Minibinder designs against a Chloroflexota molybdopterin-dependent oxidoreductase

The target is a molybdopterin-dependent oxidoreductase from a Chloroflexota bacterium.

Target sequence: MQIRGGLPEHPVPDRVRQTALGSIRIHGLVERELTVDAGELAVAEHVTLEEPFTCEEGWTVPGLRWTGISLADVLARARPLATARFVHVWSGSYSISLPLAQAERVLLCDMLDGVPLPIQHGGPWRLVIPGGQCFSSVKWVDRLELTLEEGQSTGELIARQRLAPSADFST

Starting binder sequence: MSELERIREEFERIAPDVETEEQLERLRELVRRAANYAYEHQGDNEATETYLTAFKIFNRVRREFRSR

Backbone model:
Amino acid sequence: MQIRGGLPEHPVPDRVRQTALGSIRIHGLVERELTVDAGELAVAEHVTLEEPFTCEEGWTVPGLRWTGISLADVLARARPLATARFVHVWSGSYSISLPLAQAERVLLCDMLDGVPLPIQHGGPWRLVIPGGQCFSSVKWVDRLELTLEEGQSTGELIARQRLAPSADFST
Amino acid sequence: MSELERIREEFERIAPDVETEEQLERLRELVRRAANYAYEHQGDNEATETYLTAFKIFNRVRREFRSR
């Protein structure tokens, strides 16, 4: 099934195909560490966000409709501790850390333009940050970690290294 | 041999004995190649870890080279 043209497809890693797709582990500064499976998430309240998808490479795919669950609603199942300040979103070793206060406006998406999100586009769970860049849209999310300190966003490091080599080495 | 294997092999050969700007620049190019590969293979742990390791080692080597 085709998704809107212009949105890149990436090879699906063996790790993703070999793991239990749709399960997300929540851990860290929480009252309850847990793993939420796809069935539990599928019946949660979904919302739709209409946003252009902008890439740090300078292109934009207009008019995408992302449907998913508020990241805050997913995290609430684990009851984050009052000390938690950040959520570190993982897909294997690829990660993005963001302020926990932003989680209400961030989606974990399983639908794009009214159809289930294909695995090649990050299904079953893709992170979508309003106004965010490509690298922050973590595909195949498998782990959410609540932390006090901002984590290293390996996705941002990778993206900046490939596009701006002198800046990568000056700092 | 895969692109990651090629990157790792050349990086490991050069990094311990950097004596010239050309060698340092070659390491920088290998880090960029690793980043490109990791970006195109998001979710591949080996790809991501290869980049992160190369980046960390390169920055250490660069600092040591510049302090000479």
């Amino acid at each position: 099934m085709q998704i809107r043209g212009g949105l890149p497809e990436h090879p699906v890693p063996d790790r993703v195909r070999q793991t239990a797709l749709g399960s997300i582990r929540i851990h860290g500064l929480v009252e309850r560490e847990l793993t939420v499976d796809a069935g539990e998430l599928a019946v949660a309240e979904h919302v739709t966000l209409e946003e252009p998808f902008t890439c740090e490479e300078g292109w934009t795919v207009p008019g995408l409709r992302w449907t998913g669950i508020s990241l805050a609603d997913v995290l609430a199942r684990a009851r984050p501790l009052a000390t938690a300040r950040f959520v570190h979103v993982w897909s294997g070793s690829y990660s993005i850390s963001l302020p926990l206060a932003q989680a209400e406006r961030v989606l974990l998406c399983d639908m794009l333009d009214g159809v289930p999100l294909p695995i090649q586009h990050g299904g079953p769970w893709r992170l979508v940050i309003p106004g965010g860049q490509c690298f922050s849209s973590v595909k195949w999310v498998d782990r959410l970690e609540l932390t006090l300190e901002e984590g290293q966003s390996t996705g941002e490091l990778i993206a900046r290294q490939r596009l701006a080599p002198s800046a990568d080495f000056s700092t | 041999m895969s692109e990651l294997e090629r990157i790792r092999e050349e990086f490991e050969r050069i990094a311990p004995d950097v004596e010239t700007e050309e060698q340092l620049e070659r390491l920088r190019e290998l880090v960029r190649r690793a980043a490109n590969y990791a970006y195109e293979h998001q979710g591949d742990n080996e790809a991501t870890e290869t980049y992160l390791t190369a980046f960390k080692i390169f920055n250490r080597v660069r600092r040591e080279f510049r302090s000479r």

Every structure and every effect on binding described here comes from prediction, not measurement.

1. What does Thr48Phe, in the binder's third helix, do? The design ranks worse than the reference, the best design so far, which here is the starting binder. Thr48 rests against the target's Ser93, whereas the mutant cannot be placed on the target with confidence. A phenyl ring may be too bulky for this spot.

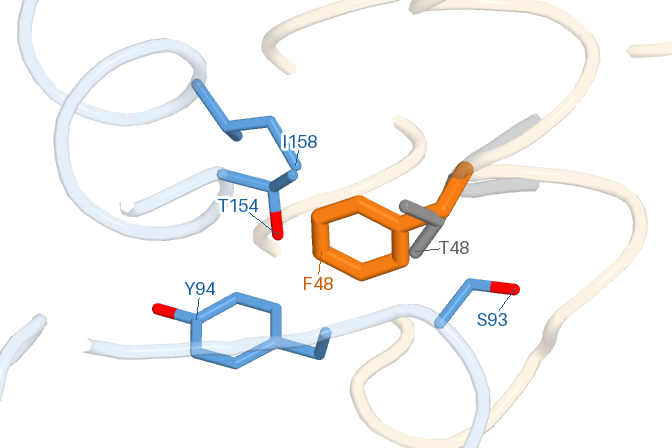
Thr48Phe overlaid on the reference pose near Ser93, Tyr94, Thr154 and Ile158, with the old side chain gray, the new one orange and target residues blue. Only one of the repeated predictions is pictured each time, with dashes for its possible hydrogen bonds; a bond that most other predictions lack is treated as absent in the text.

2. How does Arg62Val, late in the same helix, fare? Predicted binding is weaker. Arg62 only grazes the target's Phe169 and Ser170, yet with valine the model finds no reliable binding position. Such light contacts explain little, though length or positive charge may matter here.

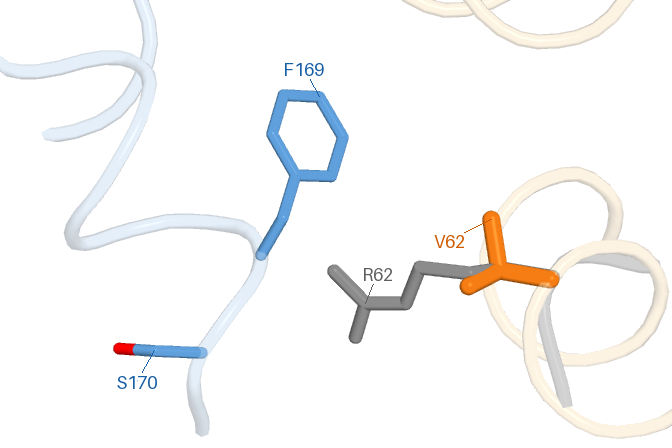
Arg62Val overlaid on the reference pose near the target's Phe169 and Ser170.

3. What comes of Glu49Gln, also in helix 3? The mutation is computed to be unfavorable. Glu49 lies against the target's Ser93 and hydrogen-bonds to it, while the glutamine design has an uncertain pose. The side chains are similar in size, which suggests that the charged carboxylate is the better partner for serine.

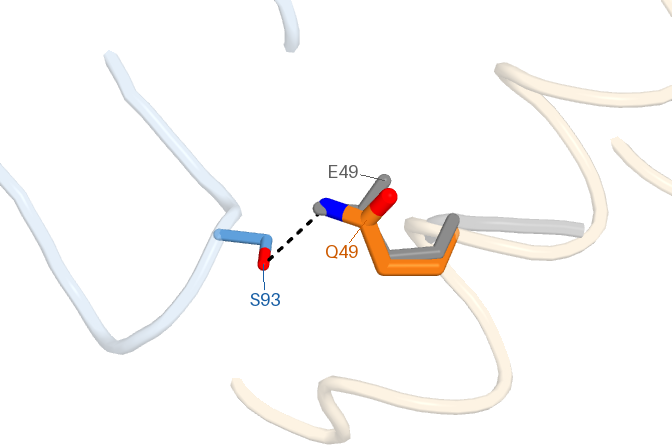
Glu49Gln beside the target's Ser93.

4. And Tyr39Asp, in the binder's second helix? It ranks worse. Tyr39 hydrogen-bonds to the target's Glu56 and packs against that residue, Ile158 and Arg162, but the mutant has no dependable placement. Aspartate removes the broad ring and could bring a negative charge near Glu56, either of which might account for the loss.

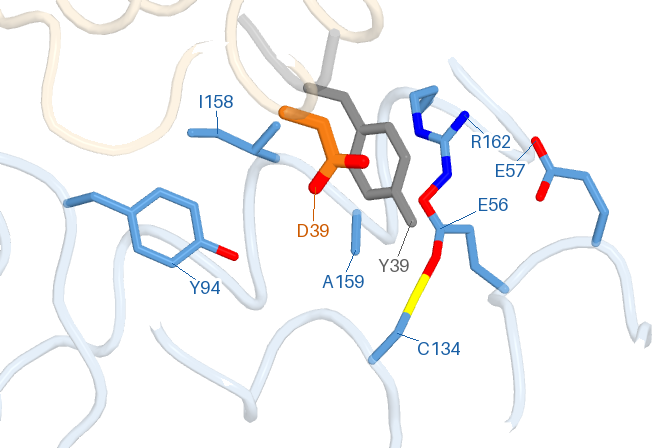
Tyr39Asp among the target's Glu56, Ile158 and Arg162.

5. What happens with Arg62Lys? The ranking is about the same, and the reference stays. Where arginine brushes the target's Phe169 and Ser170, lysine hydrogen-bonds to the Phe169 backbone, while the binder's Glu49 stops packing against target Ser93. Taken with the valine result, this suggests that either long, positive side chain can serve.

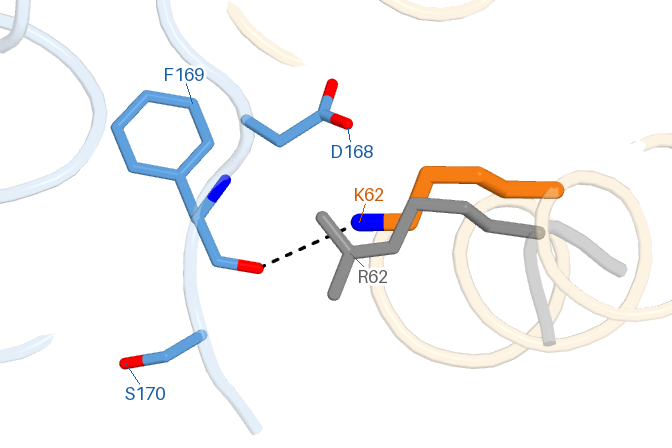
Arg62Lys near the target's Asp168, Phe169 and Ser170.

6. How does Glu49Leu compare? Predicted binding weakens, and the binder's position becomes uncertain. A leucine side chain cannot make the hydrogen bond that Glu49 forms with the target's Ser93. Since glutamine also falls short, this position appears to favor a charged acceptor over a neutral side chain, polar or not.

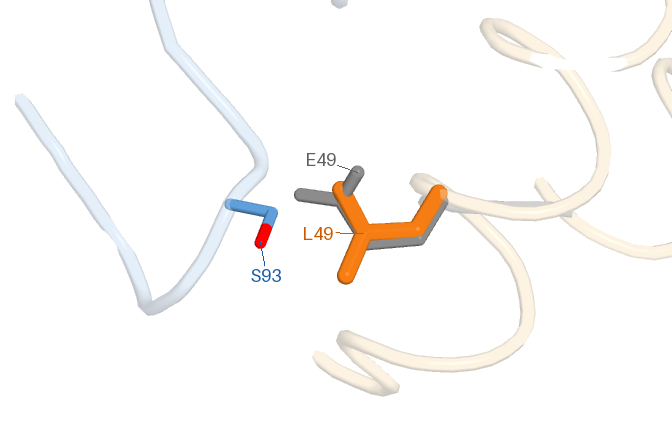
Glu49Leu overlaid on the reference pose beside the target's Ser93.

7. What is the effect of Arg32Trp, in helix 2? The design ranks better and becomes the reference. Arg32 packs against the target's Pro165, and tryptophan keeps that contact while also lying against target Arg162 and hydrogen-bonding to its backbone. The binder's Phe55 loses its packing on target Gln161. The indole's flat face and NH donor may help in this setting, though that need not mean the position generally prefers a ring.

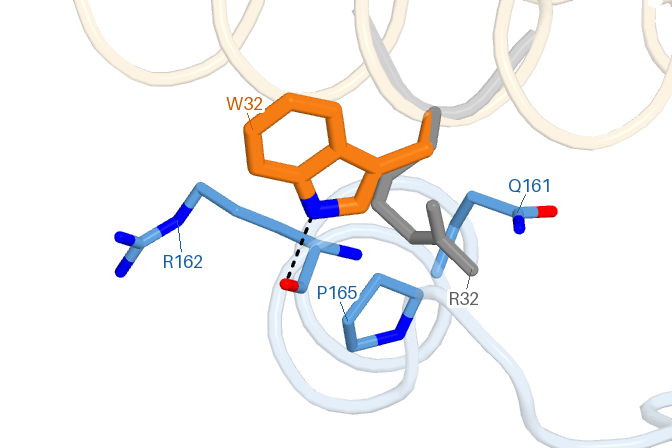
Arg32Trp near the target's Gln161, Arg162 and Pro165.

8. What about Arg28Tyr + Ala35Ile, both in helix 2? The pair is computed to be unfavorable. In the reference, Arg28 touches the target's Ser166 and Ala35 sits against its Gln161, but the double mutant yields no trustworthy pose. Isoleucine could crowd a space that suits alanine, or tyrosine could be a poor substitute for arginine. The two effects cannot be separated.

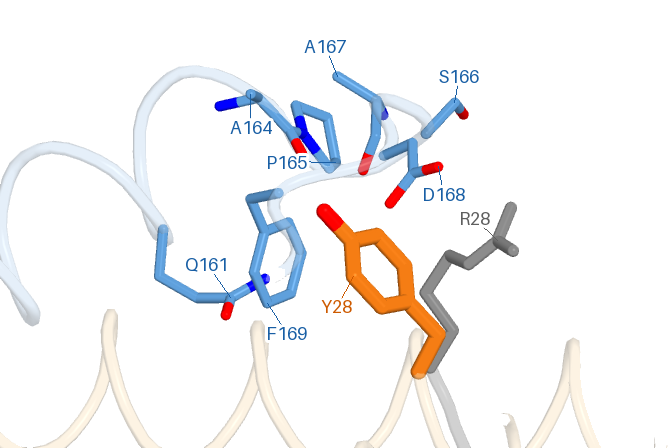
Arg28Tyr overlaid on the reference pose near the target's Gln161, Pro165, Ser166 and Phe169.

9. Where does Asn36Tyr, in the same helix, leave the design? Predicted binding is far weaker. Asn36 lies against the target's Arg162, and with tyrosine the complex is no longer modelled with confidence. Aromatic rings often stack well on arginine, but here there may be room only for a compact side chain.

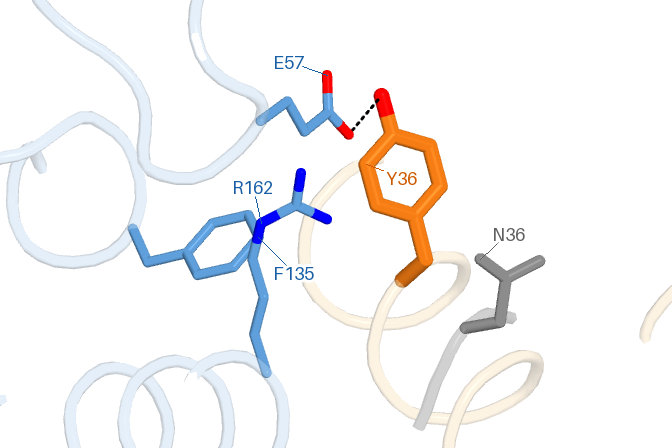
Asn36Tyr near the target's Glu57, Phe135 and Arg162.

10. What does Tyr51Phe, in helix 3, change? Predicted binding is stronger, and the reference now carries Trp32 and Phe51. Both rings pack against the target's Leu157, Ile158 and Gln161. The tyrosine hydroxyl makes no hydrogen bond to the target in the preceding reference, so removing it plausibly suits this largely nonpolar patch. Other contacts shift too: the binder's Tyr39 gives up its hydrogen bond to target Glu56 and its packing on Ile158 while gaining His10, and the binder's Arg62 meets target Asp168.

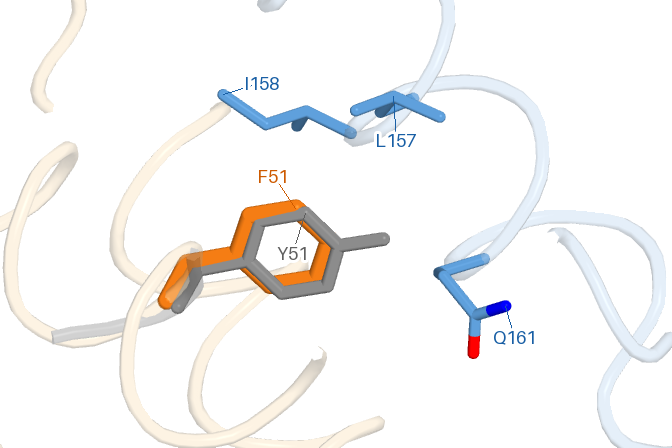
Tyr51Phe against the target's Leu157, Ile158 and Gln161.

11. How does Tyr39Phe fare? It ranks about level with the reference, which is retained. Phenylalanine keeps the packing against the target's His10 and Arg162, although a backbone hydrogen bond to His10 disappears and the binder's Trp32 leaves target Pro165. Tyr39 is not bonded to target Glu56 in this reference, which may be why its hydroxyl can be spared.

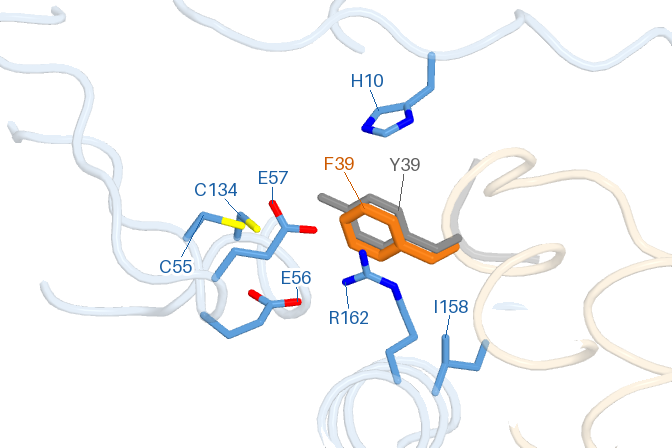
Tyr39Phe near the target's His10, Glu56 and Arg162.

12. What follows from Ala35Leu + Phe51Ile? The design ranks far worse. Leu35 extends alanine's contact with the target's Gln161 to Ile158, Arg162 and Phe169, whereas Ile51 keeps Ile158 but loses Leu157 and Gln161. The binder's Tyr39 regains its hydrogen bond to target Glu56, but the binder's Gln42 and Glu49 lose packing on target Lys139 and Ser93, respectively. Added contacts evidently do not guarantee a better fit. Crowding at 35, the missing ring at 51, or both could be responsible.

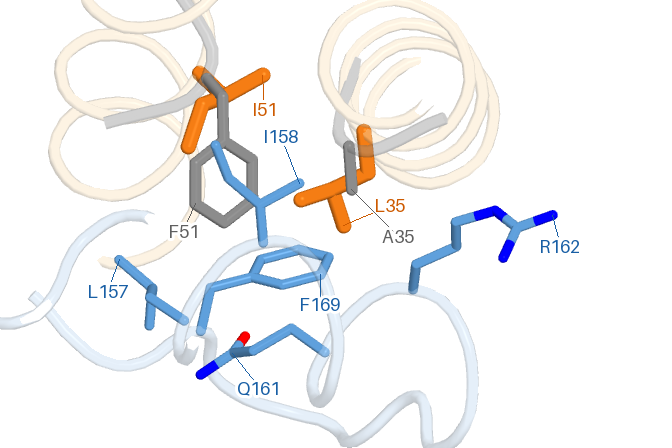
Ala35Leu + Phe51Ile among the target's Leu157, Ile158, Gln161, Arg162 and Phe169.

13. What happens when Trp32Arg restores the starting residue? The change is computed to be favorable, giving a new reference that differs from the start only by Tyr51Phe. Arginine still packs against the target's Arg162 but lacks tryptophan's backbone hydrogen bond and Pro165 contact. The binder's Arg28, Ala35 and Tyr39 gain packing on target Phe169, Arg162 and Ile158, respectively, while its Phe55 leaves Phe169 and its Arg62 loses a salt bridge to target Asp168. These trades do not clearly explain the gain. The preference at 32 may depend on the residue at 51, or reflect variation between predictions.

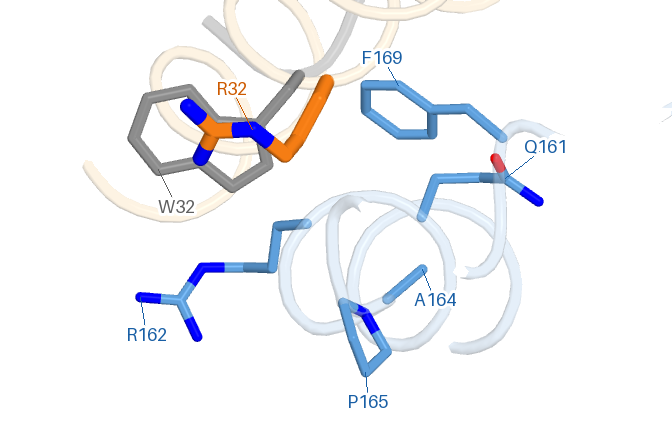
Trp32Arg near the target's Arg162, Pro165 and Phe169.

14. What does Glu29Asn, in helix 2, do? Predicted binding is essentially unchanged, so the reference stands. Glu29 has no persistent contact with the target, and asparagine only skims its Ser166. The binder's Asp44 also picks up target Pro13. Position 29 seems too peripheral for this swap to matter.

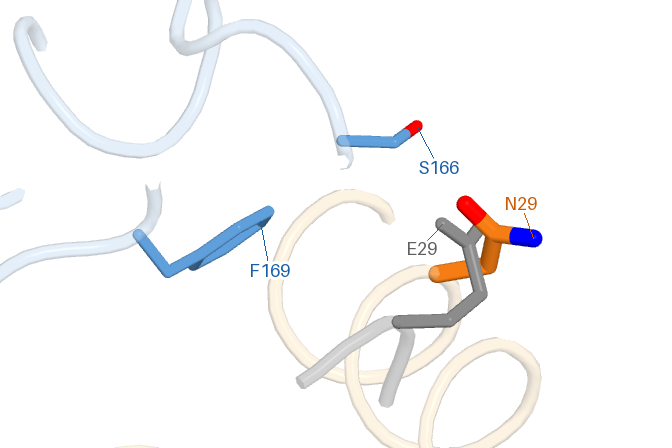
Asn29 from Glu29Asn, shown with the old side chain near the target's Ser166 and Phe169.

15. And Glu21Gln, earlier in that helix? The ranking hardly moves, and the mutation is not kept. Neither side chain stays in touch with the target, so the charge here probably matters little. New contacts from the binder's Arg28 and Asp44 to target Ser166 and Pro13 bring no evident benefit.

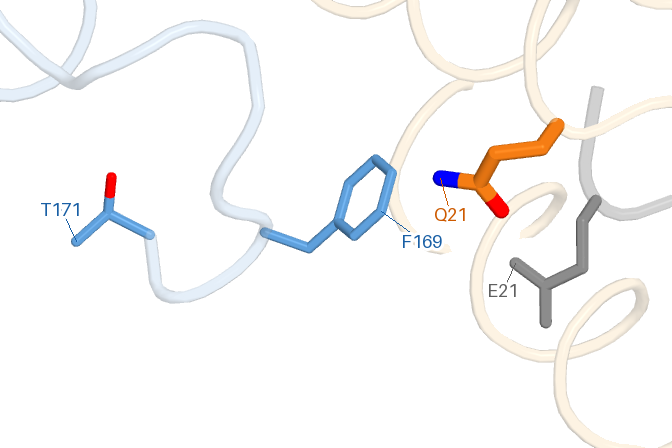
Glu21Gln with the target's Phe169 and Thr171.

16. How does Val31Lys + Thr48Ile, spanning helices 2 and 3, perform? The design ranks better, and both mutations join Phe51 in the reference. Val31 makes only glancing contact with the target's Gln161, whereas the longer lysine hydrogen-bonds to it. Ile48 keeps threonine's contact with target Ser93 and adds Ile158, offering a similarly branched shape with more nonpolar surface. The binder's Tyr39 and Asn45 gain packing on target Ala159 and Ser93, while its Arg28 leaves Phe169. Either mutation could supply the gain, as neither is tested alone.

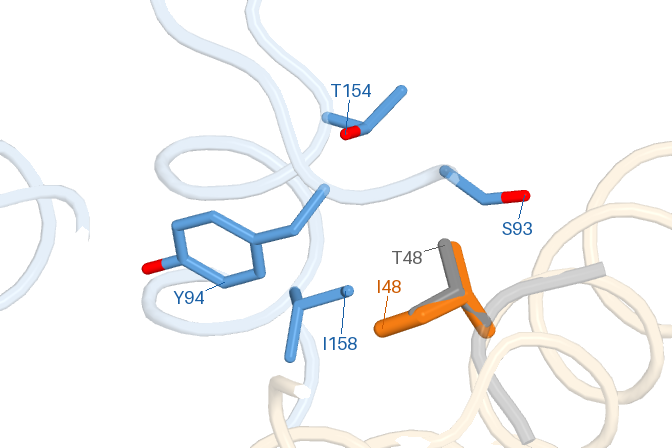
Thr48Ile among the target's Ser93, Tyr94, Thr154 and Ile158.

17. What comes of Asn45Pro, at the start of helix 3? Predicted binding is much weaker. Asn45 nestles against the target's Gly92 and Ser93 and hydrogen-bonds to the Ser93 backbone, while proline scarcely reaches Ser93. The binder's Tyr39 also loses packing on target Glu56. Proline has no hydrogen-bond donor and restricts the backbone, so it probably cannot reproduce asparagine's hold on this loop.

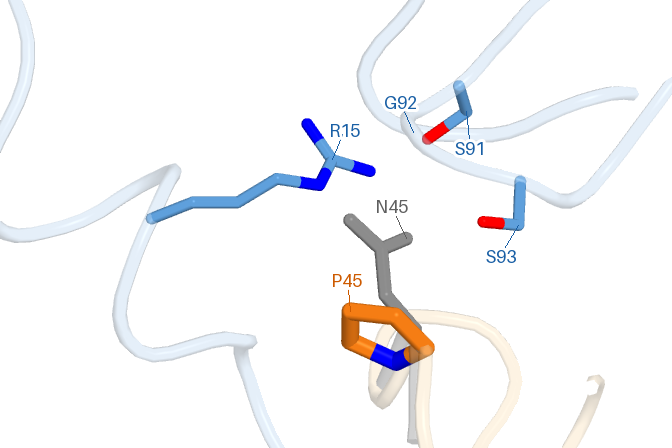
Asn45Pro beside the target's Arg15, Ser91, Gly92 and Ser93.

18. What is the effect of Ile48Leu? It is computed to be strongly unfavorable. Leucine retains the contacts with the target's Ser93 and Ile158 and adds Thr154, but the binder's neighboring Glu49 loses its hydrogen bond to Ser93. Leucine and isoleucine are isomers, so shape is the likely cause. Threonine and isoleucine both branch at the beta carbon, while leucine and phenylalanine carry their bulk farther out, where it may disturb the fit.

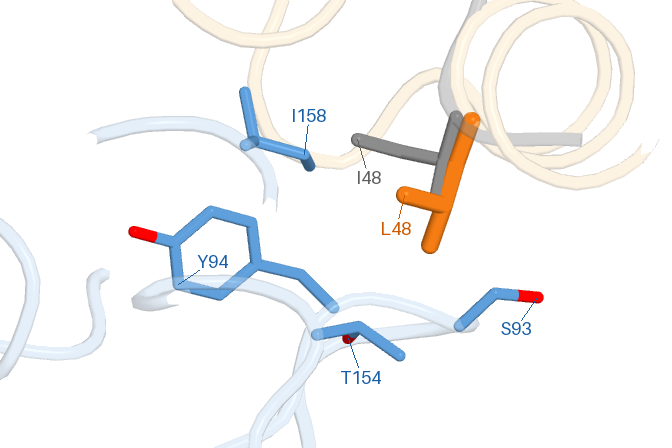
Ile48Leu among the target's Ser93, Tyr94, Thr154 and Ile158.

19. What about Tyr39Phe + Phe51Tyr? This design ranks far worse, leaving the reference in place. Phe39 still packs against the target's Ile158 and Arg162 but loses Ala159 and all contact with Glu56, including the hydrogen bond. Tyr51 keeps its packing and adds a hydrogen bond to target Gln161. Meanwhile the binder's Arg32 and Ala35 leave target Arg162, and its Phe55 trades target Gln161 for Thr171. Earlier single mutations point toward Tyr51 as a cost, but Tyr39Phe was neutral when there was no Glu56 bond to lose, so both may contribute.

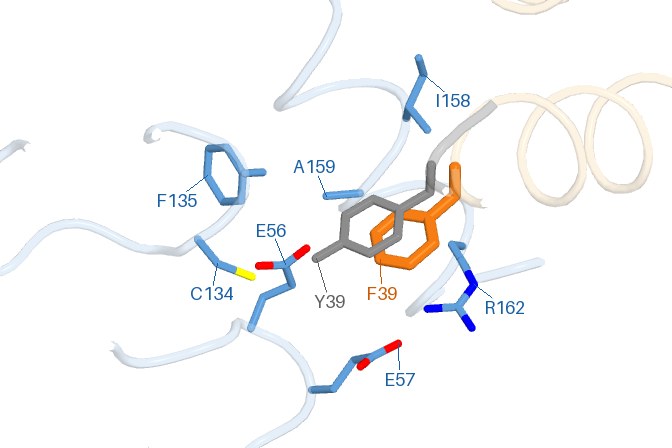
Tyr39Phe near the target's Glu56, Ile158, Ala159 and Arg162.

The best design overall is design 16, which carries Val31Lys + Thr48Ile + Tyr51Phe. It ranks far better than the starting binder, and its interface is predicted with confidence.

Final binder sequence: MSELERIREEFERIAPDVETEEQLERLRELKRRAANYAYEHQGDNEAIETFLTAFKIFNRVRREFRSR

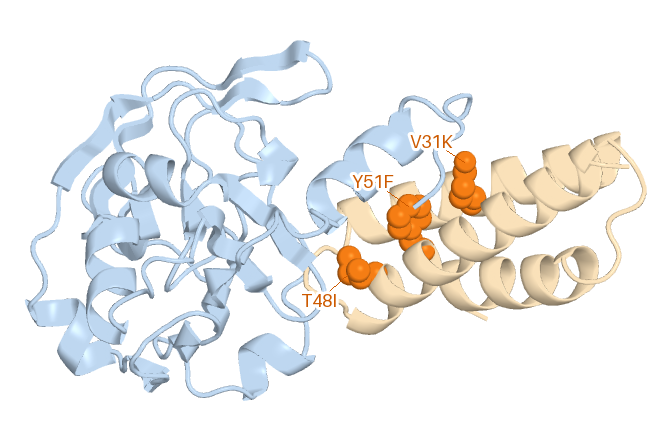
The final complex, with the target pale blue, the binder pale orange and the side chains that differ from the start as orange spheres.

The predictions favor a binder that closely covers the target's helical residues Leu157, Ile158, Gln161 and Arg162. Phenylalanine is the preferred residue tested at binder position 51, supported by Ala35, Ala38, Leu52 and Phe55. Position 39 favors an aromatic ring, and tyrosine there can also bond to target Glu56. Position 48 appears to suit a beta-branched side chain, and isoleucine there does well together with Lys31, which bonds to target Gln161.

Around this core, the predictions favor keeping the binder's Asn45 and Glu49 as hydrogen-bond partners for target Ser93, and a long, positive side chain at 62, where the final design's arginine pairs with target Asp168. Binder position 32 accommodates arginine or tryptophan, with arginine ahead when Phe51 is present, while 21 and 29 tolerate the amides tried.

The changes that the predictions disfavor in the binder are tyrosine at 36, aspartate at 39, proline at 45, leucine or phenylalanine at 48, glutamine or leucine at 49, and valine at 62. Enlarging Ala35 also looks risky, although it is tested only alongside other mutations.